Client: The target is the HTH crp-type domain-containing protein from Hyphomicrobium: MQTPQNVAKLIPLKSKEPPQQLKFAPHIGRLAAFLQHHEHLNSHARAEANIIEVRRSDAEIAFHLGISMTALEQCFSELIRQKVIRLRGAFQIEILNSTRLSELARLKP

The starting nanobody, numbered sequentially rather than by an antibody scheme, is: QLQLVESGGGLVQAGGSMRLSCAASRNVGYYSVGWHRQAPGKQRELVAKILDDSTNYADSVKGRFTISRDNTKNTVYLQMNSLKVEDTAVYYCAAVGALSQKAYWGQGTQVTVSS

Modelled complex:
């Protein structure tokens, strides 16, 4: 698998190889953007900082994002591995790193 | 389809130890993974569960059983120490997505504790 090192800019982002798990977590930007949107919707409602409520099933989320359930599960697993989010149960997701979430949300689908 | 396969069951004397394994067909970091058991003539009961770093145990097994997860092997373990005859049951692994009501179940593994 070739990286695009032929455009070796001074920007470090070009030089990093995606982790193997990112190659198997397609559309992570879609999930990140979805969570960021819910973060904005909840910004004035909770005293508990950075906890969002998502009252949608994983099947509904996958359908909304146009991805398979397997892809959605892989995306969630990767965000958890990167310590971007933590699952709290009861429809609650804690955002541990909003900056990283925003960076991931900007990835193309 | 998430698939779960339990292993590690068998016959053990009271006071003994045993470790059950639940191997998942893919990463289960998104799931609350738990062990349930069903003794003959009894209802299935939750024994232990793990979600991220949080664990929860039935009162009957606290201090004797430990649930853990190895994400590199997609496997969840139940370490059972100080086993009692009343721990005899079929043990089932189950996974429930954090935002889902659907559970995936394994086929179960028999644990028999003899006096």
């Amino acid at each position: 698998m070739q990286t695009p090192q032929n455009v070796a800019k001074l920007i470090p982002l070009k030089s990093k190889e995606p982790p193997q798990q990112l190659k198997f977590a397609p559309h992570i930007g879609r999930l990140a953007a979805f969570l960021q949107h819910h973060e904005h919707l909840n910004s004035h409602a909770r005293a508990e900082a950075n906890i969002i409520e998502v009252r949608r099933s994983d099947a509904e989320i996958a359908f909304h994002l146009g991805i398979s359930m397997t892809a959605l599960e892989q995306c969630f697993s990767e965000l958890i591995r990167q310590k971007v989010i933590r699952l709290r149960g009861a429809f609650q997701i804690e955002i541990l790193n909003s900056t990283r979430l925003s960076e991931l949300a900007r990835l193309k689908p | 389809q998430l698939q779960l396969v339990e292993s590690g069951g068998g016959l053990v004397q009271a006071g003994g130890s045993m470790r059950l394994s639940c191997a998942a067909s893919r990463n289960v970091g998104y799931y609350s993974v738990g062990w349930h058991r069903q003794a003959p003539g009894k209802q299935r009961e939750l024994v232990a569960k793990i979600l991220d770093d949080s664990t929860n145990y039935a009162d009957s097994v606290k201090g004797r059983f430990t649930i853990s997860r190895d994400n590199t092997k997609n496997t969840v373990y139940l370490q059972m120490n100080s086993l009692k005859v009343e721990d005899t049951a079929v043990y089932y692994c189950a996974a429930v997505g954090a935002l889902s009501q659907k559970a995936y179940w394994g086929q179960g593994t028999q644990v028999t504790v003899s006096s």

Consultant: The structures and effects we discuss are computed predictions, and real binding may differ.

Client: In the model, does the binder mutant Val28Thr with Gly29Leu tighten or loosen the complex?

Consultant: It tightens the modelled complex greatly and becomes the running best. In CDR1, Gly29 only grazes the target, whereas Leu29 rests against Ser77 and Ile80 on a target helix. Position 28 makes no lasting contact either way. Leucine plausibly buries more nonpolar surface, though the swaps aren't separated.

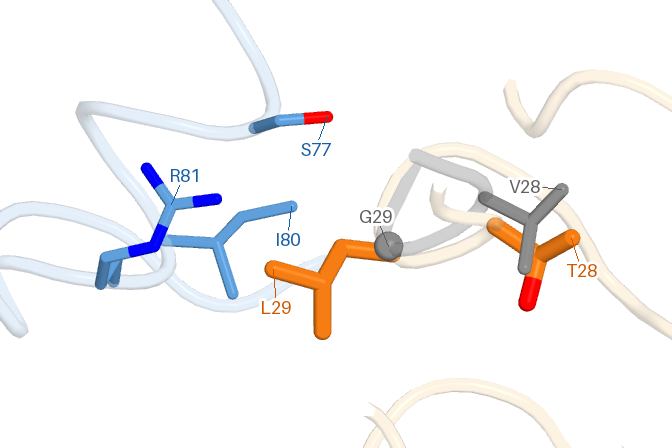
Gly29Leu and Val28Thr near target Ser77, Ile80 and Arg81, with old side chains gray, new ones orange and target residues blue. Throughout, dashed lines are the polar contacts of just the one model drawn; the text counts only contacts that most of the models share.

Client: Predict the consequence of Tyr31Ile for target engagement.

Consultant: Probably much weaker engagement. CDR1's Tyr31 lies against target Glu73 and hydrogen-bonds to it. Isoleucine's side chain cannot make that bond, which may be why the mutant has no reliable placement.

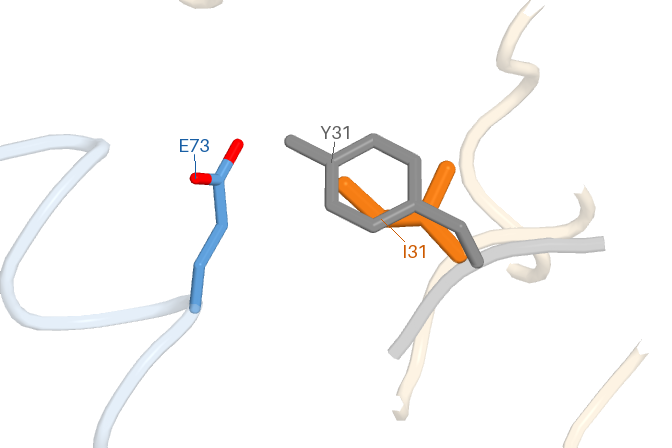
Tyr31Ile beside target Glu73.

Client: Should I expect Tyr30Ser with Tyr31Phe to leave binding intact, or change it?

Consultant: Expect a large change for the worse, with no trustworthy pose. Binder Tyr30 hydrogen-bonds to target Asp58 and presses against it, Glu73 and Phe76. Serine removes that ring, while Phe31 lacks the hydroxyl for Glu73. Either loss could matter.

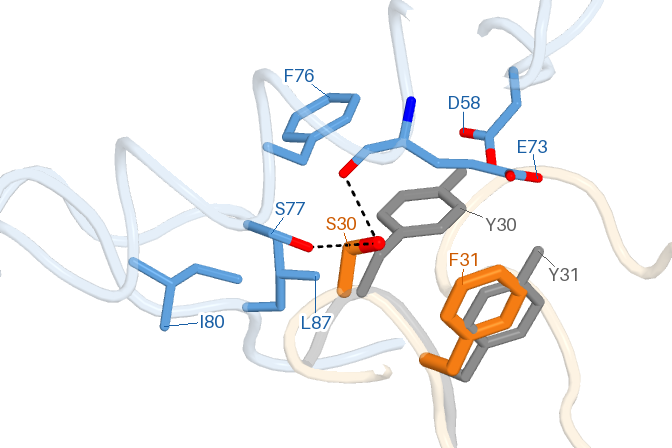
Tyr30Ser and Tyr31Phe with target Asp58, Glu73 and Phe76.

Client: Classify binding after Leu29Ser, Tyr30Ser, Ala98Gly and Ser100Asn as increased, decreased or unchanged.

Consultant: Sharply decreased, in the prediction, and the pose is uncertain. The swaps trim both CDR1 side chains and remove the methyl that CDR3's Ala98 sets against target Leu87, so lost packing is a likely cause.

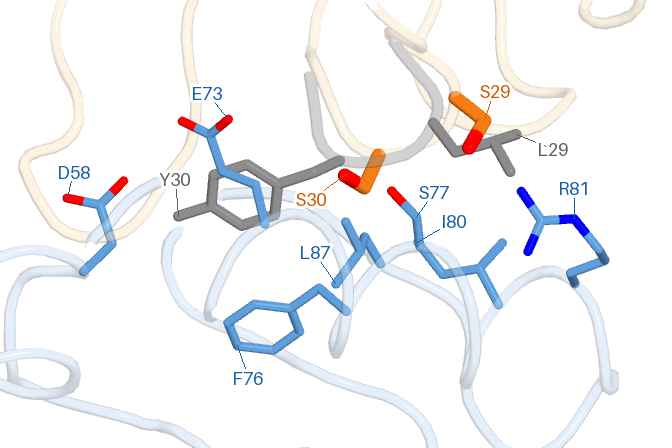
Tyr30Ser and Leu29Ser, laid onto the earlier pose, with target Asp58, Phe76 and Ile80.

Client: Does Tyr30Leu alone improve recognition of the target?

Consultant: No, predicted recognition worsens greatly. Leu30 still touches target Phe76 but loses Asp58 and Glu73. The binder shifts, breaking hydrogen bonds from its Asn27 and Tyr31 to target Ser77 and Glu73. Apparently this partly acidic site needs more than hydrophobic bulk.

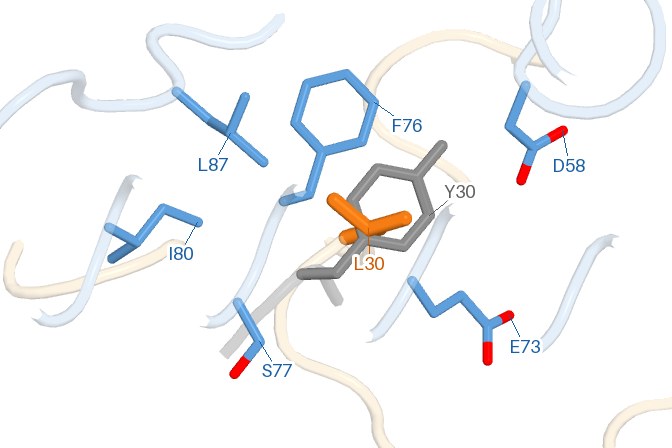
Tyr30Leu among target Asp58, Glu73 and Phe76.

Client: I'm thinking about Thr28Val, Ser32Ala, Asn56Asp and Ala98Val. Worth it?

Consultant: Probably not; binding is predicted to fall. Val98 keeps target Leu87 and adds Gly89, while the other three positions have no stable contact before or after. The contacts don't explain the drop.

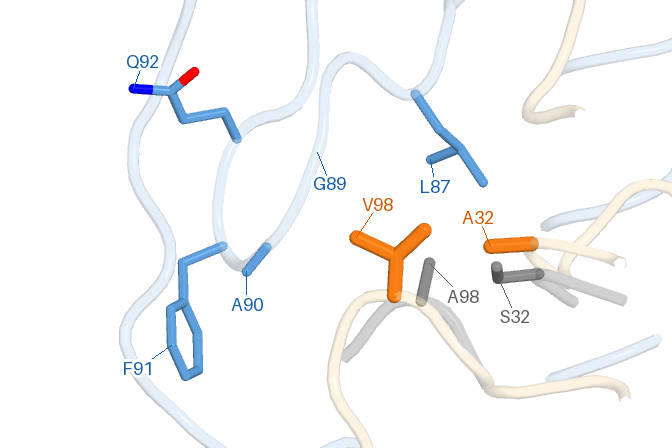
Ala98Val and Ser32Ala with target Leu87 and Gly89.

Client: Does Asn27Pro with Leu29Asp tighten or loosen the complex?

Consultant: It loosens the modelled complex considerably. Proline gives up Asn27's hydrogen bond to target Ser77. Asp29 still meets Ser77 but loses target Ile80, whose nonpolar surface probably suits a carboxylate poorly.

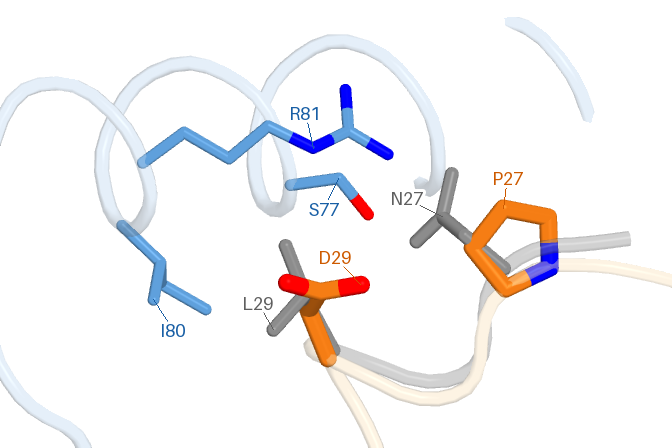
Leu29Asp and Asn27Pro near target Ser77, Ile80 and Arg81.

Client: What does Ala98Phe do to engagement?

Consultant: Engagement is predicted to strengthen, making this the running best. Alanine touches only target Leu87; phenylalanine also reaches Gly89, Phe91, Gln92 and Ile93. Its ring seems to cover a largely nonpolar patch of strands and loop that a methyl cannot span.

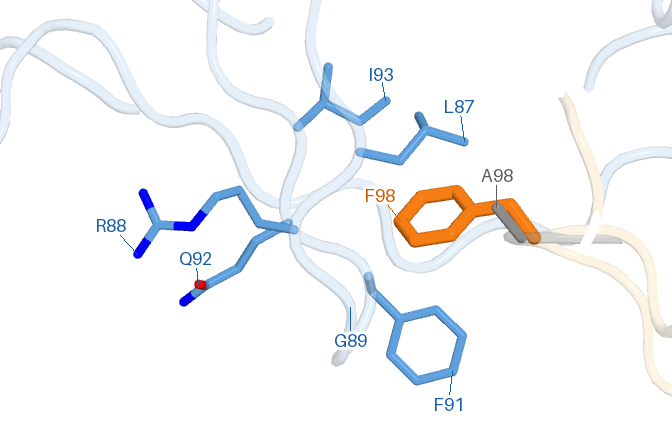
Ala98Phe with target Leu87, Gly89, Phe91, Gln92 and Ile93.

Client: Would Arg26Asn, Tyr30Trp, Asp52Ile and Ser100Arg leave binding intact, or change it?

Consultant: Change it, much for the worse, in the model, and no dependable pose emerges. Arg26's salt bridge to target Glu73 and Tyr30's hydroxyl both disappear. They seem likelier culprits than binder positions 52 and 100, which only brush the target beforehand.

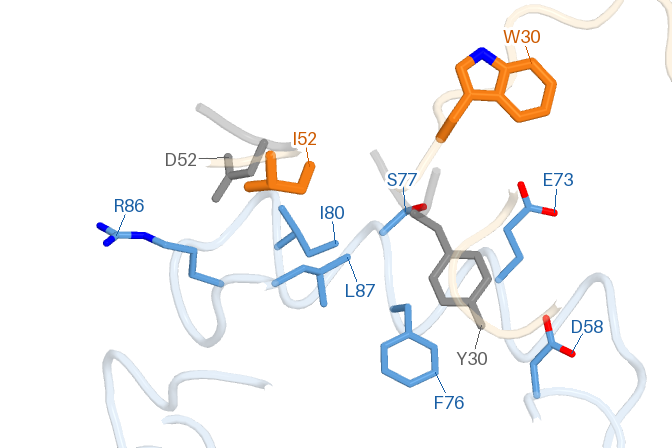
Tyr30Trp and Asp52Ile, laid onto the earlier pose, with target Asp58, Glu73 and Arg86.

Client: How would you classify the effect of Leu29Val with Leu99Ile?

Consultant: Predicted binding is greatly decreased, with the docking unresolved. CDR3's Leu99 sits against target Ser57, Asp58, Phe76 and Phe91, and bonds backbone to backbone with Asp58. Both replacements stay hydrophobic but branch nearer the backbone, so shape may matter at either site.

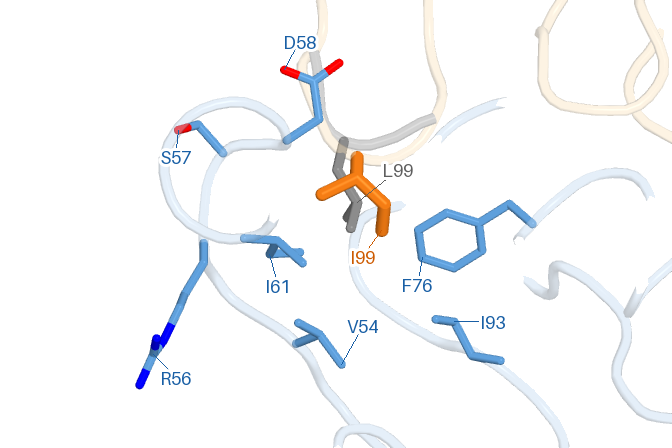
Leu99Ile near target Ser57, Asp58 and Phe76.

Client: Do Tyr30Phe, Leu51Val, Phe98Leu and Ser100Arg confer better recognition?

Consultant: No, computed recognition is far worse, without a convincing pose. Phe30 lacks the hydroxyl for target Asp58, and two binder side chains resting on target Leu87, at 51 and 98, shrink. No single swap can be blamed.

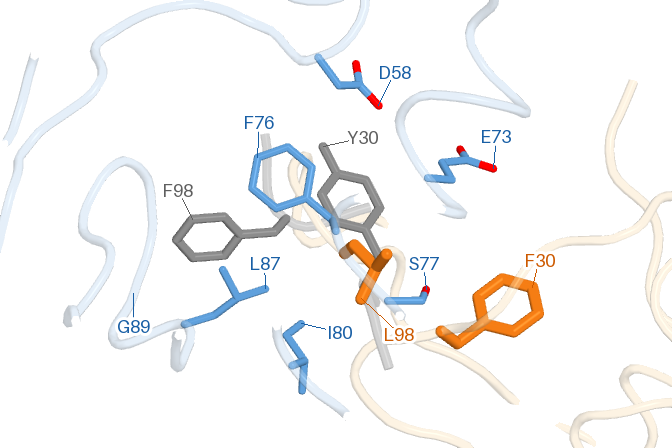
Phe98Leu and Tyr30Phe with target Asp58, Phe76 and Leu87.

Client: Is Tyr30Met with Asp52Glu worth making?

Consultant: Probably not; binding is predicted to fall steeply. In CDR2, the longer Glu52 packs against target Ile80, Arg86 and Leu87 and bonds to Leu87's backbone. But Met30 loses target Asp58 and Glu73, and binder Leu99 loses its backbone bond. Those losses appear to outweigh the new contacts.

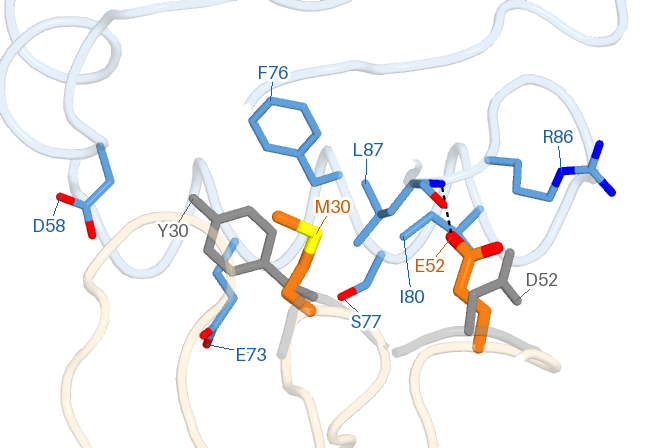
Tyr30Met and Asp52Glu with target Asp58, Phe76, Arg86 and Leu87.

Client: Do Ser32Ala, Asp52Gly, Val96Lys and Gln101Asp tighten or loosen the complex?

Consultant: They tighten the modelled complex, and all four join the running best. Gly52 only skims target Leu87, and the other positions make no persistent contact. Binder Leu99 gains target Val54, but the contacts don't reveal which swap helps.

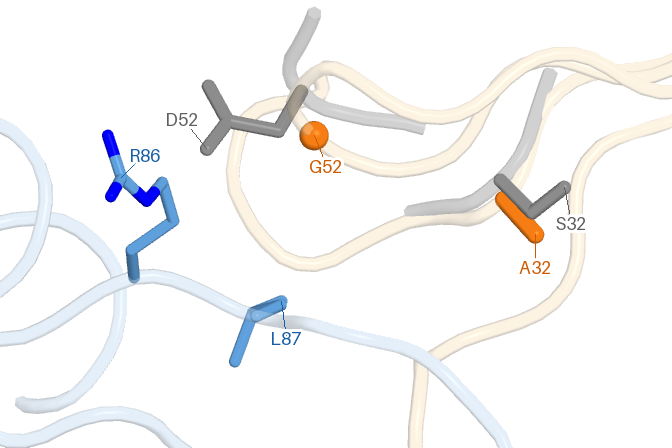
Asp52Gly and Ser32Ala with target Arg86 and Leu87.

Client: Predict engagement after Ala32Ser, Gly52Asp, Asn56Asp and Lys102Pro.

Consultant: Probably much weaker. Asp52 now leans on target Arg86, but the running best's salt bridge from binder Asp53 to that arginine goes, as does Leu99's backbone bond. The other swapped positions stay off the interface, though proline might distort CDR3.

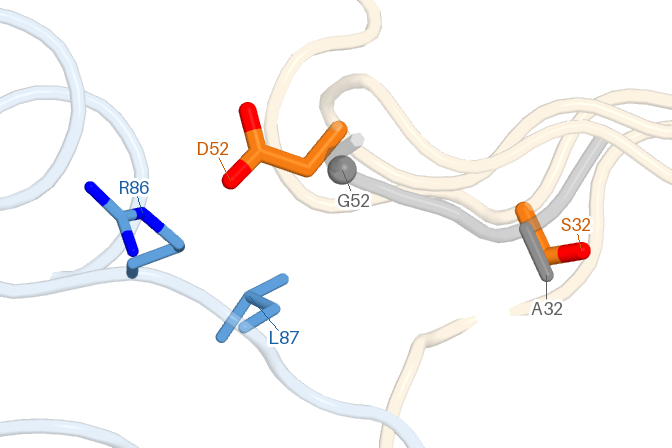
Gly52Asp and Ala32Ser with target Arg86 and Leu87.

Client: Should Leu29Phe with Tyr30Gln preserve binding, or change it?

Consultant: Expect much worse binding; the model finds no credible arrangement. Glutamine removes the ring lying against target Asp58, Glu73 and Phe76. Phenylalanine may also crowd the target helix where Leu29 meets Ser77, Ile80 and Arg81.

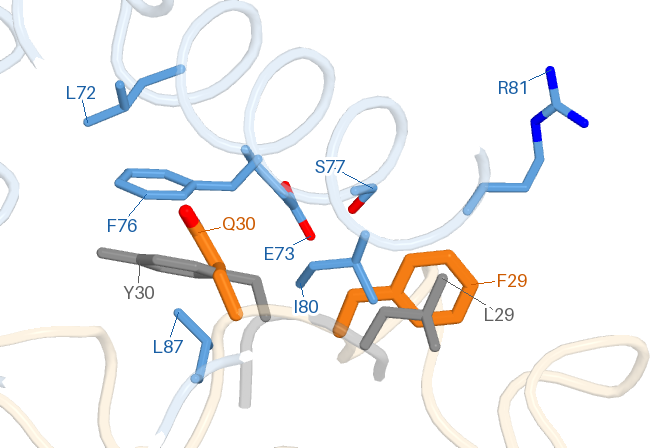
Tyr30Gln and Leu29Phe with target Glu73, Phe76, Ser77 and Ile80.

Client: With Leu29Gly and Phe98Ala, is binding increased, decreased or unchanged?

Consultant: Decreased, by prediction. Gly29 hardly reaches the target helix. Ala98 gains a backbone bond to target Phe91 but packs only against Leu87. Less buried surface is a reasonable explanation.

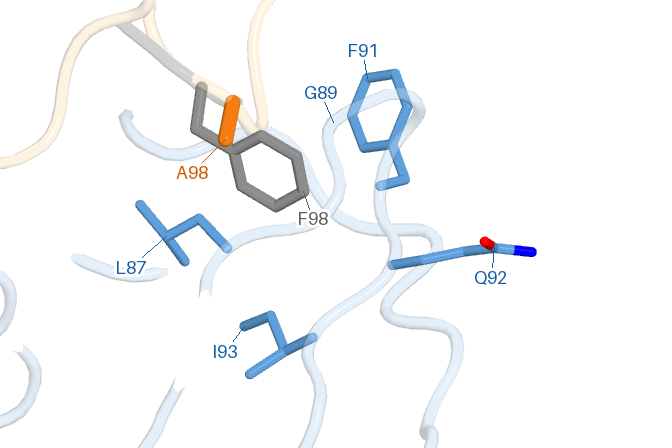
Phe98Ala with target Leu87, Phe91 and Ile93.

Client: Does Leu29Val with Leu99Asn improve recognition?

Consultant: No, modelled recognition worsens greatly, and the pose moves. Val29 keeps target Ser77 and Ile80 but loses Arg81. Asn99 trades target Val54, Ser57 and Asp58, backbone bond included, for Phe91 alone. A polar amide may seat CDR3 poorly, though both Leu99 mutants also carry Val29.

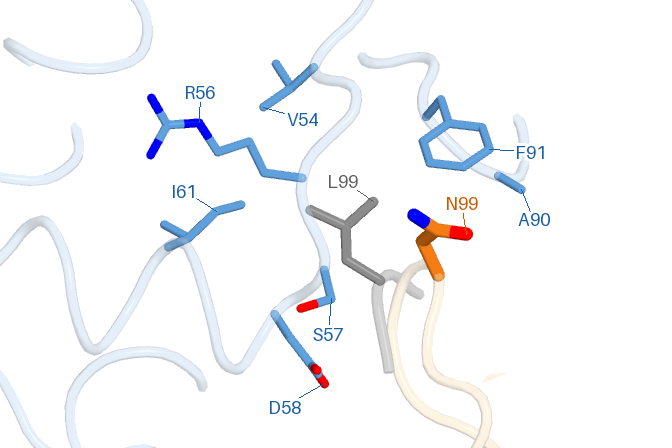
Leu99Asn near target Val54, Ser57, Asp58 and Phe91.

Client: What about Phe98Ala by itself? Worth it?

Consultant: Probably not; weaker binding is predicted. Ala98 keeps target Leu87 but gives up Gly89, Phe91, Gln92 and Ile93, and binder Asp53's salt bridge goes. This supports the ring's value. The fall resembles the one with Leu29Gly included, leaving leucine's own share uncertain.

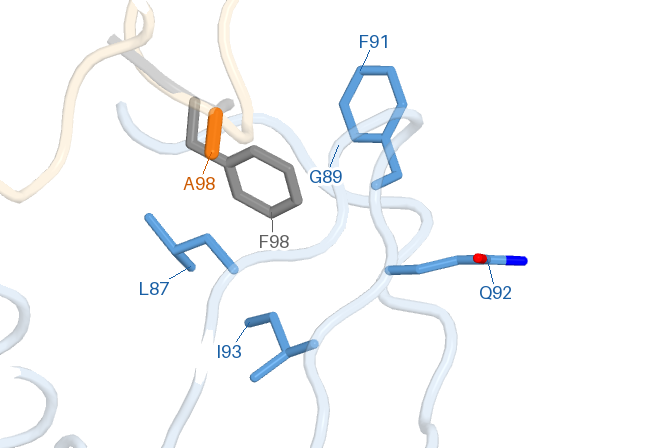
Phe98Ala with target Leu87, Gly89, Phe91, Gln92 and Ile93.

Client: Does Ser100Ala tighten or loosen the complex?

Consultant: Neither; the modelled complex is about as tight, and the running best keeps serine. Both residues merely graze target Asp58, so this CDR3 hydroxyl appears dispensable.

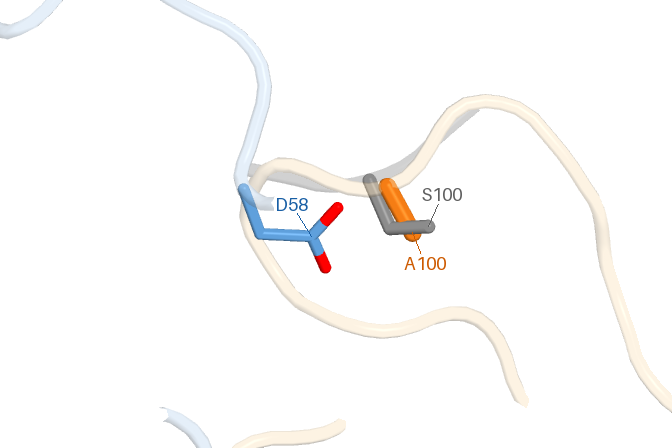
Ser100Ala beside target Asp58, with the old binder laid onto the new pose.

Client: Which design is best overall?

Consultant: The one carrying Val28Thr, Gly29Leu, Ser32Ala, Asp52Gly, Val96Lys, Ala98Phe and Gln101Asp. It is predicted to bind far better than the start, with a confidently modelled interface. Its sequence is: QLQLVESGGGLVQAGGSMRLSCAASRNTLYYAVGWHRQAPGKQRELVAKILGDSTNYADSVKGRFTISRDNTKNTVYLQMNSLKVEDTAVYYCAAKGFLSDKAYWGQGTQVTVSS

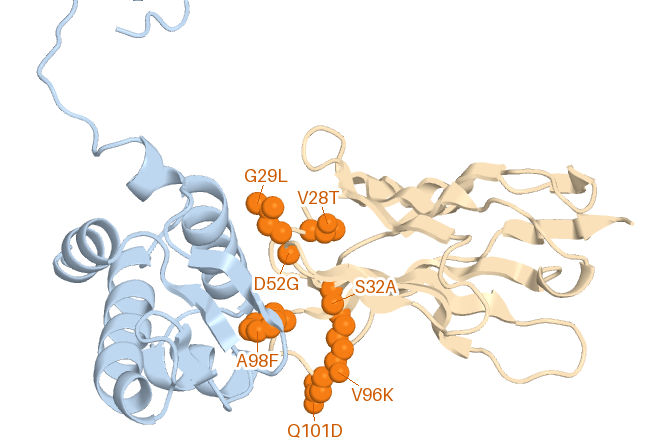
The final complex, with the target pale blue, the binder pale orange and side chains differing from the start as orange spheres.

Client: What does this target want from a binder?

Consultant: The predictions favor an interface carried by CDR1 and CDR3. In CDR1, that means tyrosines at 30 and 31, combining packing with hydrogen bonds to target Asp58 and Glu73. Around them, binder Arg26 pairs with Glu73, Asn27 bonds to target Ser77, and Leu29 covers the helix near target Ile80.

In CDR3, they favor an aromatic ring at 98 for the target patch from Leu87 to Ile93, and leucine at 99 with its backbone bonded to target Asp58. CDR2 contributes Leu51 against target Leu87 and Asp53 opposite target Arg86. Binder position 100 accepts serine or alanine.

They argue against replacing either tyrosine or shrinking Phe98. Less certainly, since these swaps come in combinations, they also disfavor polar or beta-branched residues at 29 and 99, and prolines at 27 and 102.